Changing a minibinder against protein N-terminal glutamine amidohydrolase

The target is protein N-terminal glutamine amidohydrolase from Caenorhabditis briggsae.

Target sequence: MLSAEEAPYQSCYCEENVYKLLEKLKPNLDDFFAVLISNDIKMIPLWKQKAERDPDVLWDYHVITISKNSDGSAKVYDFDSWIDWGVDFQTYWNQTMNEDEMKQFREKYRRKFRIIPARIYLSLLSSDRSHMLNPDGTYMKPPPEWPLIQNSTNSNLMNLIDMKLEFPETMVMDETEIRRFFSDA

Starting binder sequence: LTKKQKIFARRLAVLLRRLKRKNGLLQSGNTDGFSPNQDIPVTNSSEDEDDESKIELTLDEIAIGRKIVENYKKTGSSLELFQQADKAVEKVQ

In silico complex, binder last:
Amino acid sequence: MLSAEEAPYQSCYCEENVYKLLEKLKPNLDDFFAVLISNDIKMIPLWKQKAERDPDVLWDYHVITISKNSDGSAKVYDFDSWIDWGVDFQTYWNQTMNEDEMKQFREKYRRKFRIIPARIYLSLLSSDRSHMLNPDGTYMKPPPEWPLIQNSTNSNLMNLIDMKLEFPETMVMDETEIRRFFSDA
Amino acid sequence: LTKKQKIFARRLAVLLRRLKRKNGLLQSGNTDGFSPNQDIPVTNSSEDEDDESKIELTLDEIAIGRKIVENYKKTGSSLELFQQADKAVEKVQ
């Protein structure tokens, strides 16, 4: 795995940061997943975030990398969290996902996850960055210097964060399912 | 929930995202077609539209959402934000 400092990064473009990270890990992708996080109302709380507001930060969606290693360990790589790069899954889950606080939330606010094998993510993601445009055609946040990620004719990022839609070779999981998936060897 | 409560809950969720984005309180992009530089659309009536980018809000609805977001600015608590949203929905006749 690259260090966070070596990996390509552009603030606010989490799906592309993950894409560029995984692209640099080729051909050794078997253990890695892109994980898209959202909910039906596009307001997901995350804790221990660099854009810190105490106690939590709300995202409309977020994208991270998780490795599921052959020894049964799982490591998390989140550019936007204070939690260490490559932290074990259980520590990340308890602190950034904050399972204890989420017990107080009604089910409709709970997060859902699209789990995408890294090899699939690199062949699937297509984003024209239109979700980052102001009405006058300028960007709300400076875009990455790398070219558009276009694996298909049409942009599909907004569909990938819609957890009601199905995509081949991807899995949509709730909080219980994803915890089980990355906790088991 | 009644039909009217479900409609208001959806409109309130859209409003809260727009207000939080406008105040720099929501991380990420324009997933509902509403940019932080835009004014919040206003109407005299509640219209039920599926396109979140076209949802227009009454002045009363905007006032409710602003109060919820102002409290969120003070507390930083998403739990309290969602609890206040739920209470506002429960008051709809």
């Amino acid at each position: 795995m690259l260090s966070a400092e070596e990996a390509p990064y552009q603030s606010c473009y989490c799906e592309e940061n993950v894409y560029k990270l995984l692209e640099k890990l080729k051909p050794n992708l078997d253990d890695f997943f892109a994980v898209l996080i959202s909910n039906d109302i596009k307001m997901i709380p995350l804790w221990k975030q660099k854009a810190e507001r105490d106690p939590d930060v709300l995202w409309d969606y977020h994208v991270i990398t998780i490795s599921k290693n052959s020894d049964g360990s799982a490591k998390v790589y989140d550019f936007d969290s204070w939690i260490d790069w490559g932290v074990d899954f259980q520590t990340y889950w308890n602190q950034t996902m904050n399972e204890d606080e989420m017990k107080q939330f009604r089910e409709k606010y709970r997060r859902k996850f699209r789990i995408i094998p890294a090899r699939i993510y690199l062949s699937l993601l297509s984003s024209d960055r239109s979700h980052m445009l102001n009405p006058d055609g300028t960007y709300m946040k400076p875009p990455p210097e790398w070219p558009l990620i276009q694996n298909s004719t049409n942009s599909n990022l907004m569909n990938l964060i819609d957890m009601k839609l199905e995509f081949p070779e991807t899995m949509v999981m709730d909080e219980t399912e994803i915890r089980r998936f990355f906790s088991d060897a | 929930l009644t039909k009217k409560q479900k409609i208001f809950a959806r409109r309130l969720a859209v409003l809260l995202r727009r207000l939080k984005r406008k105040n720099g309180l929501l991380q990420s992009g324009n997933t509902d077609g509403f940019s932080p530089n835009q004014d919040i659309p206003v109407t005299n009536s509640s219209e039920d539209e599926d396109d979140e980018s076209k949802i227009e809000l009454t002045l009363d609805e905007i006032a409710i959402g602003r109060k919820i977001v102002e409290n969120y600015k003070k507390t930083g608590s998403s739990l309290e934000l969602f609890q206040q949203a739920d209470k506002a929905v429960e008051k709809v006749q």

Every structure and every effect on binding described here is computed rather than measured.

The first candidate is L16D+R17W+K73E+F82M. Binder L16, R17 and F82 all rest against target M43, R17 also hydrogen-bonds to the target's I41 backbone, and binder K73 has no steady partner. Is the effect enhancing, neutral or detrimental? Severely detrimental, by prediction, so the starting design remains the current lead. No reliable pose emerges. A charge placed against methionine may be costly, but any of the changes could share the blame.

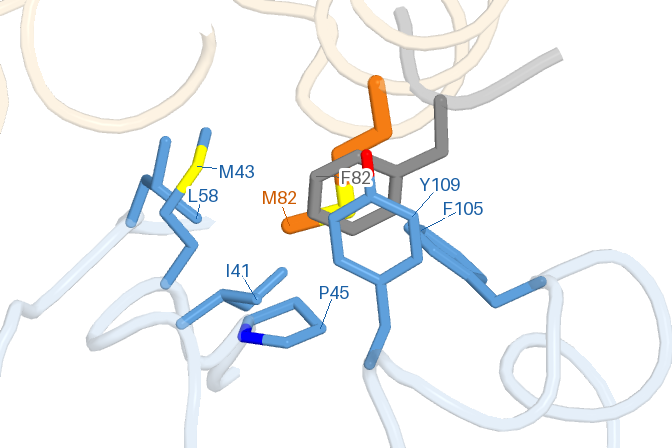
F82M near target I41, M43, F105 and Y109, with the old side chain gray, the new one orange and target residues blue. Throughout, dashed lines are the polar contacts of just the one model drawn; the discussion ignores those that don't recur across predictions.

Binder Q27 lies against target V57 and W59 and pairs its backbone with L58 and D60. Would Q27E compromise the hold? Probably not; the predicted hold is about the same, and the change is set aside. Glutamate keeps those contacts, reaches target A51 and forms a salt bridge with R53, whose benefit may be offset by the cost of shedding water.

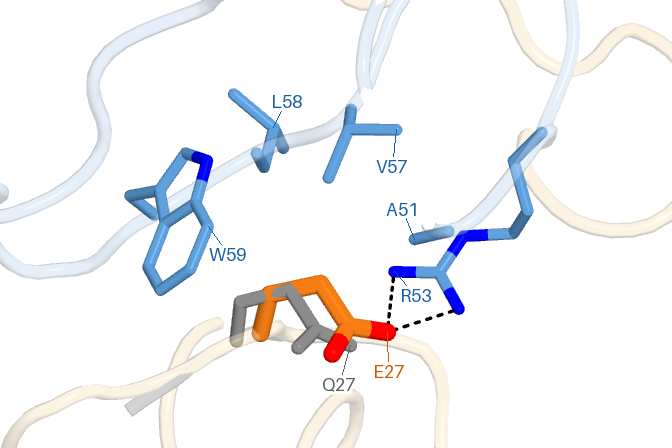
Q27E beside target A51, R53, V57, L58 and W59.

Binder S46 sits in a loop without lasting target contact. Is the binder worse after S46E? No, it is predicted to bind about equally, and the current lead stays. The glutamate finds no partner either, which probably explains the indifference.

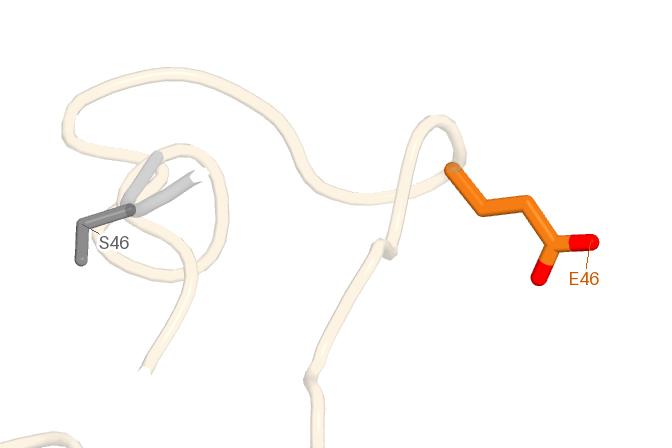
S46E, with the old binder laid onto the new pose and no target residue close enough to draw.

Consider N30L, at a loop residue that touches target M140 and shares a backbone hydrogen bond with H131. Does it raise, lower or preserve binding? It roughly preserves computed binding and is not kept. The pose shifts, leucine meets target K141, and binder G29 bonds to the target's C12 backbone, apparently an even trade.

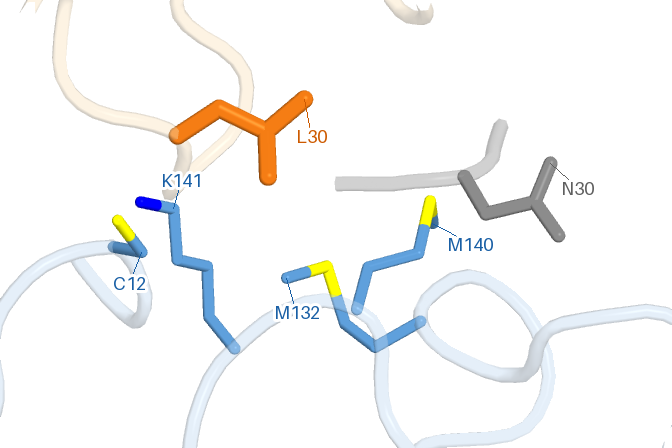
N30L near target C12, M132, M140 and K141, with the old binder overlaid on the new pose.

Suppose someone claims that R17M+S28L+T75V+G76H beats the current lead. Binder R17 lies along target I41, K42 and M43, binder S28 touches target W59, and the other two graze target D54 and P55. Do you agree? The prediction disagrees: binding is far worse, with no trustworthy pose. Methionine cannot donate arginine's hydrogen bond to the target backbone, one possible cause among several.

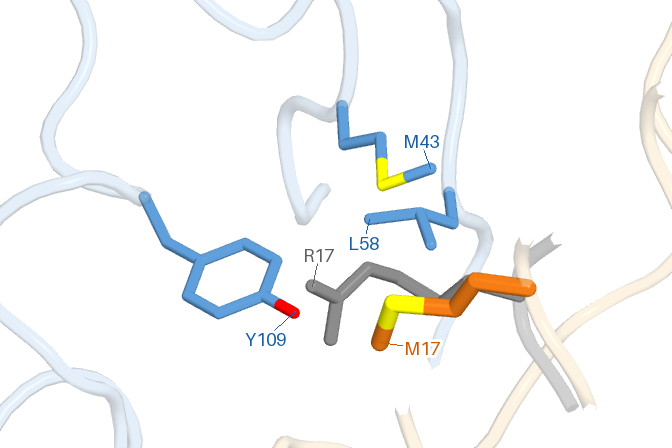
R17M near target M43, L58 and Y109, with the old binder overlaid on the new pose.

Q27Y puts an aromatic ring where glutamine runs along the target from V57 to D60. Should we call it a downgrade? No, it is a predicted upgrade and becomes the current lead. Tyrosine only brushes target W59, so its own contacts do not explain the gain. Neighboring binder S28 now bonds to the backbone of target D60 and Y61, suggesting that the loop settles differently.

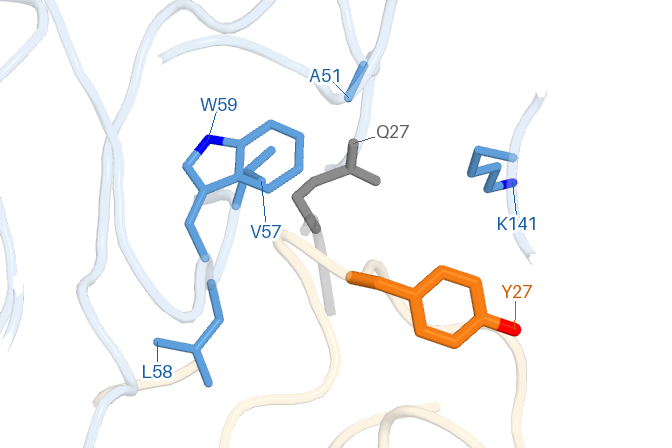
Q27Y with target A51, V57, L58, W59 and K141.

Y27E+S28G+K67E replaces that lightly engaged tyrosine, the newly bonded serine and a helix 2 lysine without steady target contact. Is this enhancing, neutral or detrimental? Slightly enhancing in the model, and all three changes carry forward. Binder E27 forms a salt bridge with target R53 and restores backbone pairing with L58 and D60. Since glutamate alone was neutral earlier, glycine's flexibility may help the loop fit, though K67E could also contribute.

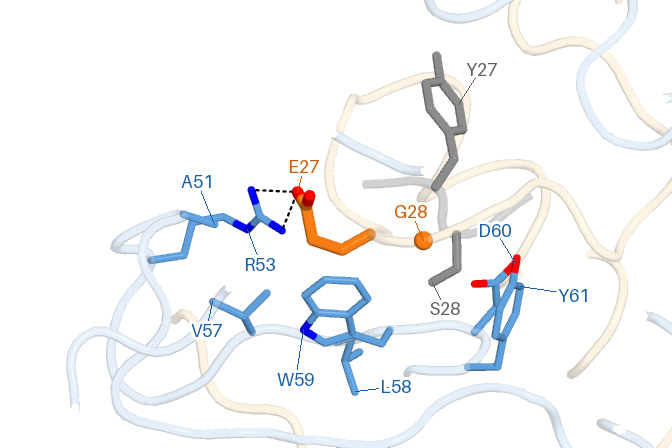
Y27E+S28G beside target R53, V57, L58, W59, D60 and Y61.

Now take R17M+E27L+G29L+N30L. The old residues engage target I41, R53, D60 and M140, respectively, mostly through polar interactions. Would these changes compromise the hold? Yes, the predicted hold is far weaker, and the candidate is dropped. The pose moves, and although binder L29 reaches target H131, M132 and M140, the bond to I41, the bridge to R53 and the backbone pairing vanish. Nonpolar bulk seems a poor substitute for them.

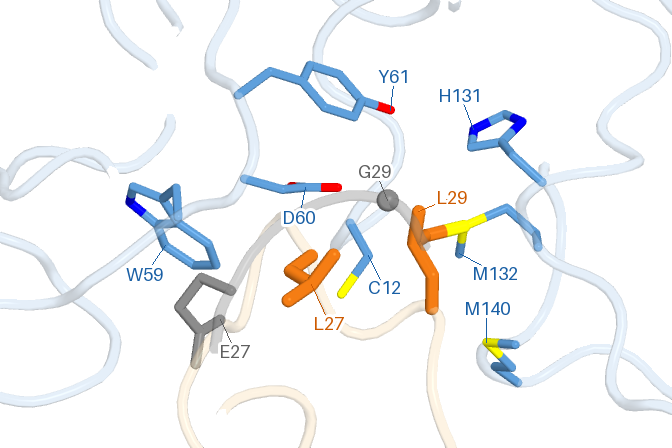
E27L+G29L among target W59, D60, Y61, H131, M132 and M140.

In the current lead, R18 has no steady partner, R21 forms a salt bridge with target D60, and binder N30 touches target M140. Is the binder worse after R18K+R21Y+N30D? Yes, far worse by prediction, so nothing is kept. In a shifted pose, the tyrosine meets target M140 and the aspartate skims K50 and A51. Losing a positive partner for target D60 while adding an acid to the loop plausibly unsettles this region.

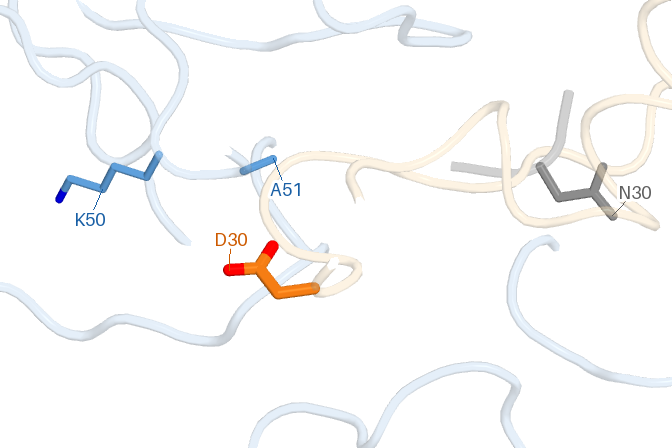
N30D near target K50 and A51, with the old binder overlaid on the new pose.

Consider A13S+E27A+T31Y+Q84L. Binder A13 touches target I41, binder E27 bridges to target R53, and binder T31 nestles among target K42, D60, Y61 and M158; binder Q84 has no regular contact. Does binding rise, fall or hold? Computed binding falls, and the current lead stands. Alanine keeps the backbone pairing but loses the salt bridge, while tyrosine loses target D60 and Y61. Either loss might matter.

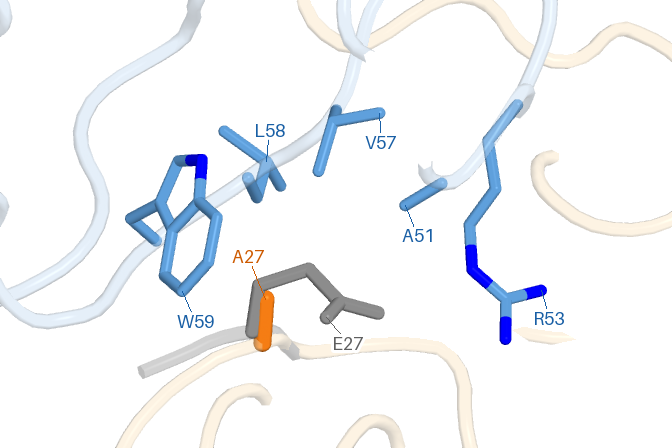
E27A beside target A51, R53, V57, L58 and W59.

Someone proposes that L26V+G28F+G29H+P36V makes a better binder. The leucine covers target L58 through D60, the first glycine sits lightly nearby, the second bonds to D60, and the proline touches target M140. Agree or disagree? Disagree; it is modelled to bind worse and is discarded. Histidine gains contacts around target C12 and Y61, and phenylalanine reaches M140, but binder V36 disengages and binder R21 loses its salt bridge. The larger residues may displace the loop.

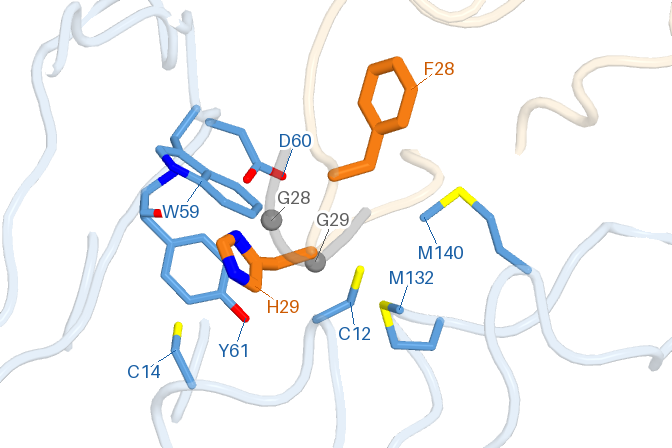
G28F+G29H among target C12, C14, W59, D60, Y61 and M140.

In A13P+K20L+T31Y+Q38E, the old residues touch target I41, L58, the patch around D60, and P135, respectively. Is this a downgrade? No, it is a predicted upgrade and becomes the current lead. Binder Y31 retains target K42, D60, Y61 and M158 and extends to I161. Binder P13 and E38 keep their predecessors' partners, while L20 makes only glancing contact. The ring may fill its site better, but T31Y also appeared in a losing candidate, so any benefit seems to depend on its company.

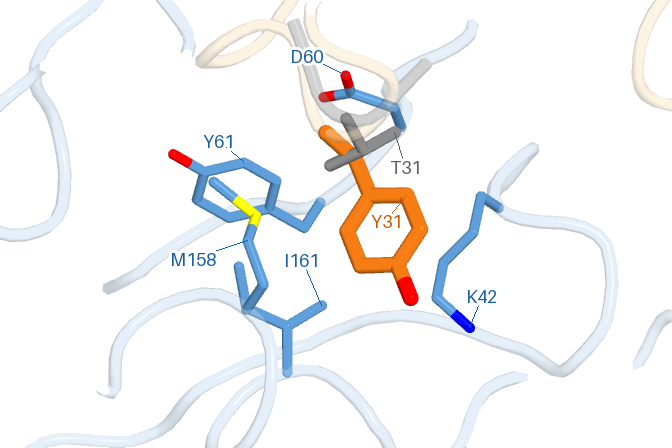
T31Y among target K42, D60, Y61, M158 and I161.

How would you classify N30K+G76Y+F82M? Binder N30 bonds to target D60 and H131, binder G76 skims target D54 through D56, and binder F82 sits against target I41, M43, F105 and Y109. The computed effect is detrimental, and the changes are left behind. Lysine reaches target L133 and M140, and tyrosine meets R53, but the bond to D60 goes and methionine misses I41. A flexible chain may cover this nonpolar patch less well than a ring, although F82M is never tested alone.

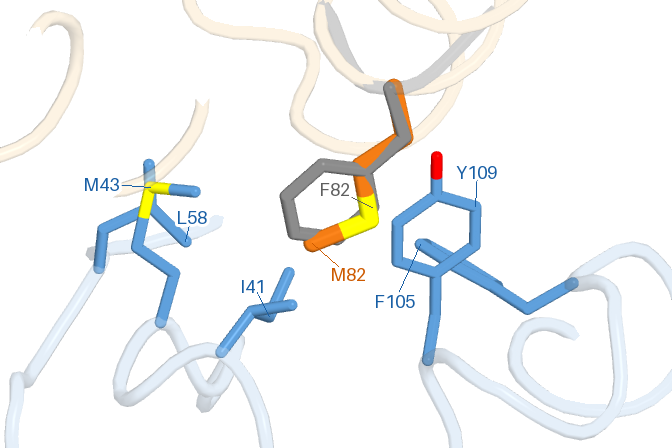
F82M against target I41, M43, L58, F105 and Y109.

Next comes P13F+G29L+Y31F. Proline touches target I41, glycine's backbone bonds to D60 and H131, and tyrosine occupies the site by Y61 and M158. Would the hold suffer? Yes, it is expected to weaken, so the current lead stays. Binder F13 gains target M43 and Y109, but leucine loses glycine's bonds and binder F31 leaves its site for target H131. Crowding in the loop could be responsible, so we cannot simply blame the missing hydroxyl.

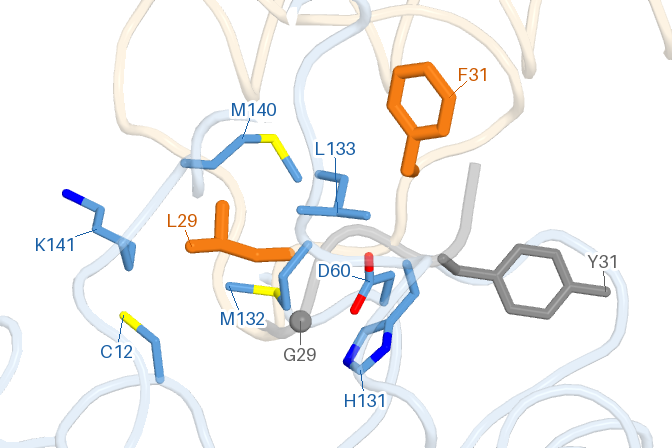
G29L+Y31F near target C12, D60, H131, M132 and K141, with the old binder overlaid on the new pose.

Binder N44 is a loop residue with no persistent target partner. Does N44S make a worse binder than the current lead? No, predicted binding is much the same, and the change is not adopted. Serine is equally unengaged, which likely explains the result.

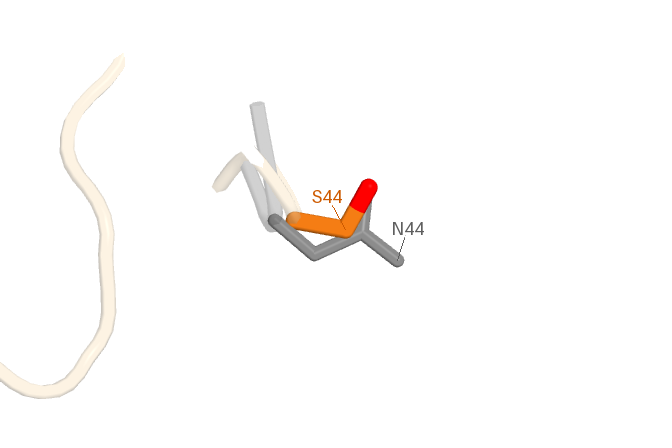
N44S, with no target residue near enough to show.

Consider G29V+G76K+S77L. Binder G29 bonds to target D60 and H131, while the other two brush target P55 and D56. Is binding raised, lowered or preserved? Lowered, the calculation says, and the candidate is rejected. Leucine settles on target P55 and lysine stays peripheral. Valine touches target Y61, H131 and M132 but loses the bond to H131, and binder N30 loses its hydrogen bonds too. Again, a side chain at position 29 may distort the loop.

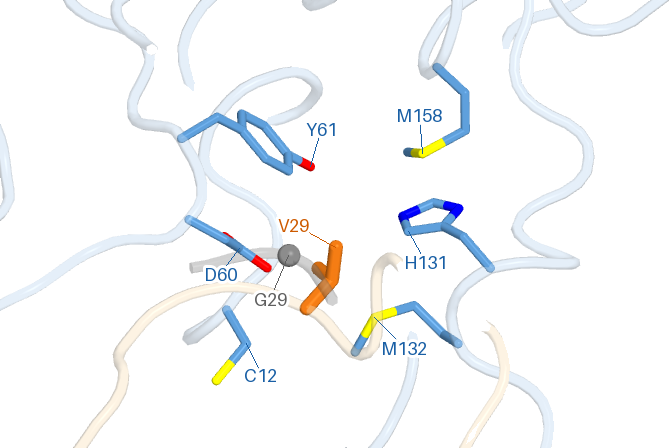
G29V among target C12, D60, Y61, H131, M132 and M158.

The best design overall carries A13P+K20L+Q27E+S28G+T31Y+Q38E+K67E. It is predicted to bind far better than the start, with a confidently modelled interface.

Final binder sequence: LTKKQKIFARRLPVLLRRLLRKNGLLEGGNYDGFSPNEDIPVTNSSEDEDDESKIELTLDEIAIGREIVENYKKTGSSLELFQQADKAVEKVQ

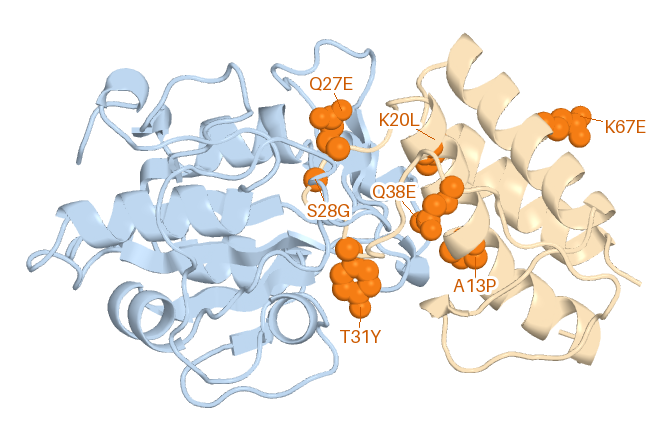
The whole final complex, with the target pale blue, the binder pale orange and side chains that differ from the start as orange spheres.

What, then, does this target want? On the binder's helices, the predictions favor nonpolar L16 and aromatic F82 against the patch around target M43, with arginines at 17 and 21 to engage the target's I41 backbone and D60. That evidence comes from combined changes. Binder S78, L79 and D86 also carry contacts, to target D56, F105 and the basic pair R106 and K108, respectively, but are never varied.

In the binder's loop, the predictions favor leucine at 26, glutamate at 27 alongside glycine at 28, another glycine at 29, and tyrosine at 31 when it can sit between target Y61, M158 and I161. Position 27 also accepts glutamine or tyrosine, and the changes at 44 and 46 matter little.

The predictions argue against replacing either of those arginines, giving up the ring at 82 or enlarging G29, since every candidate doing so fares worse. Added bulk appears useful only when the loop keeps its hydrogen bonds around target D60.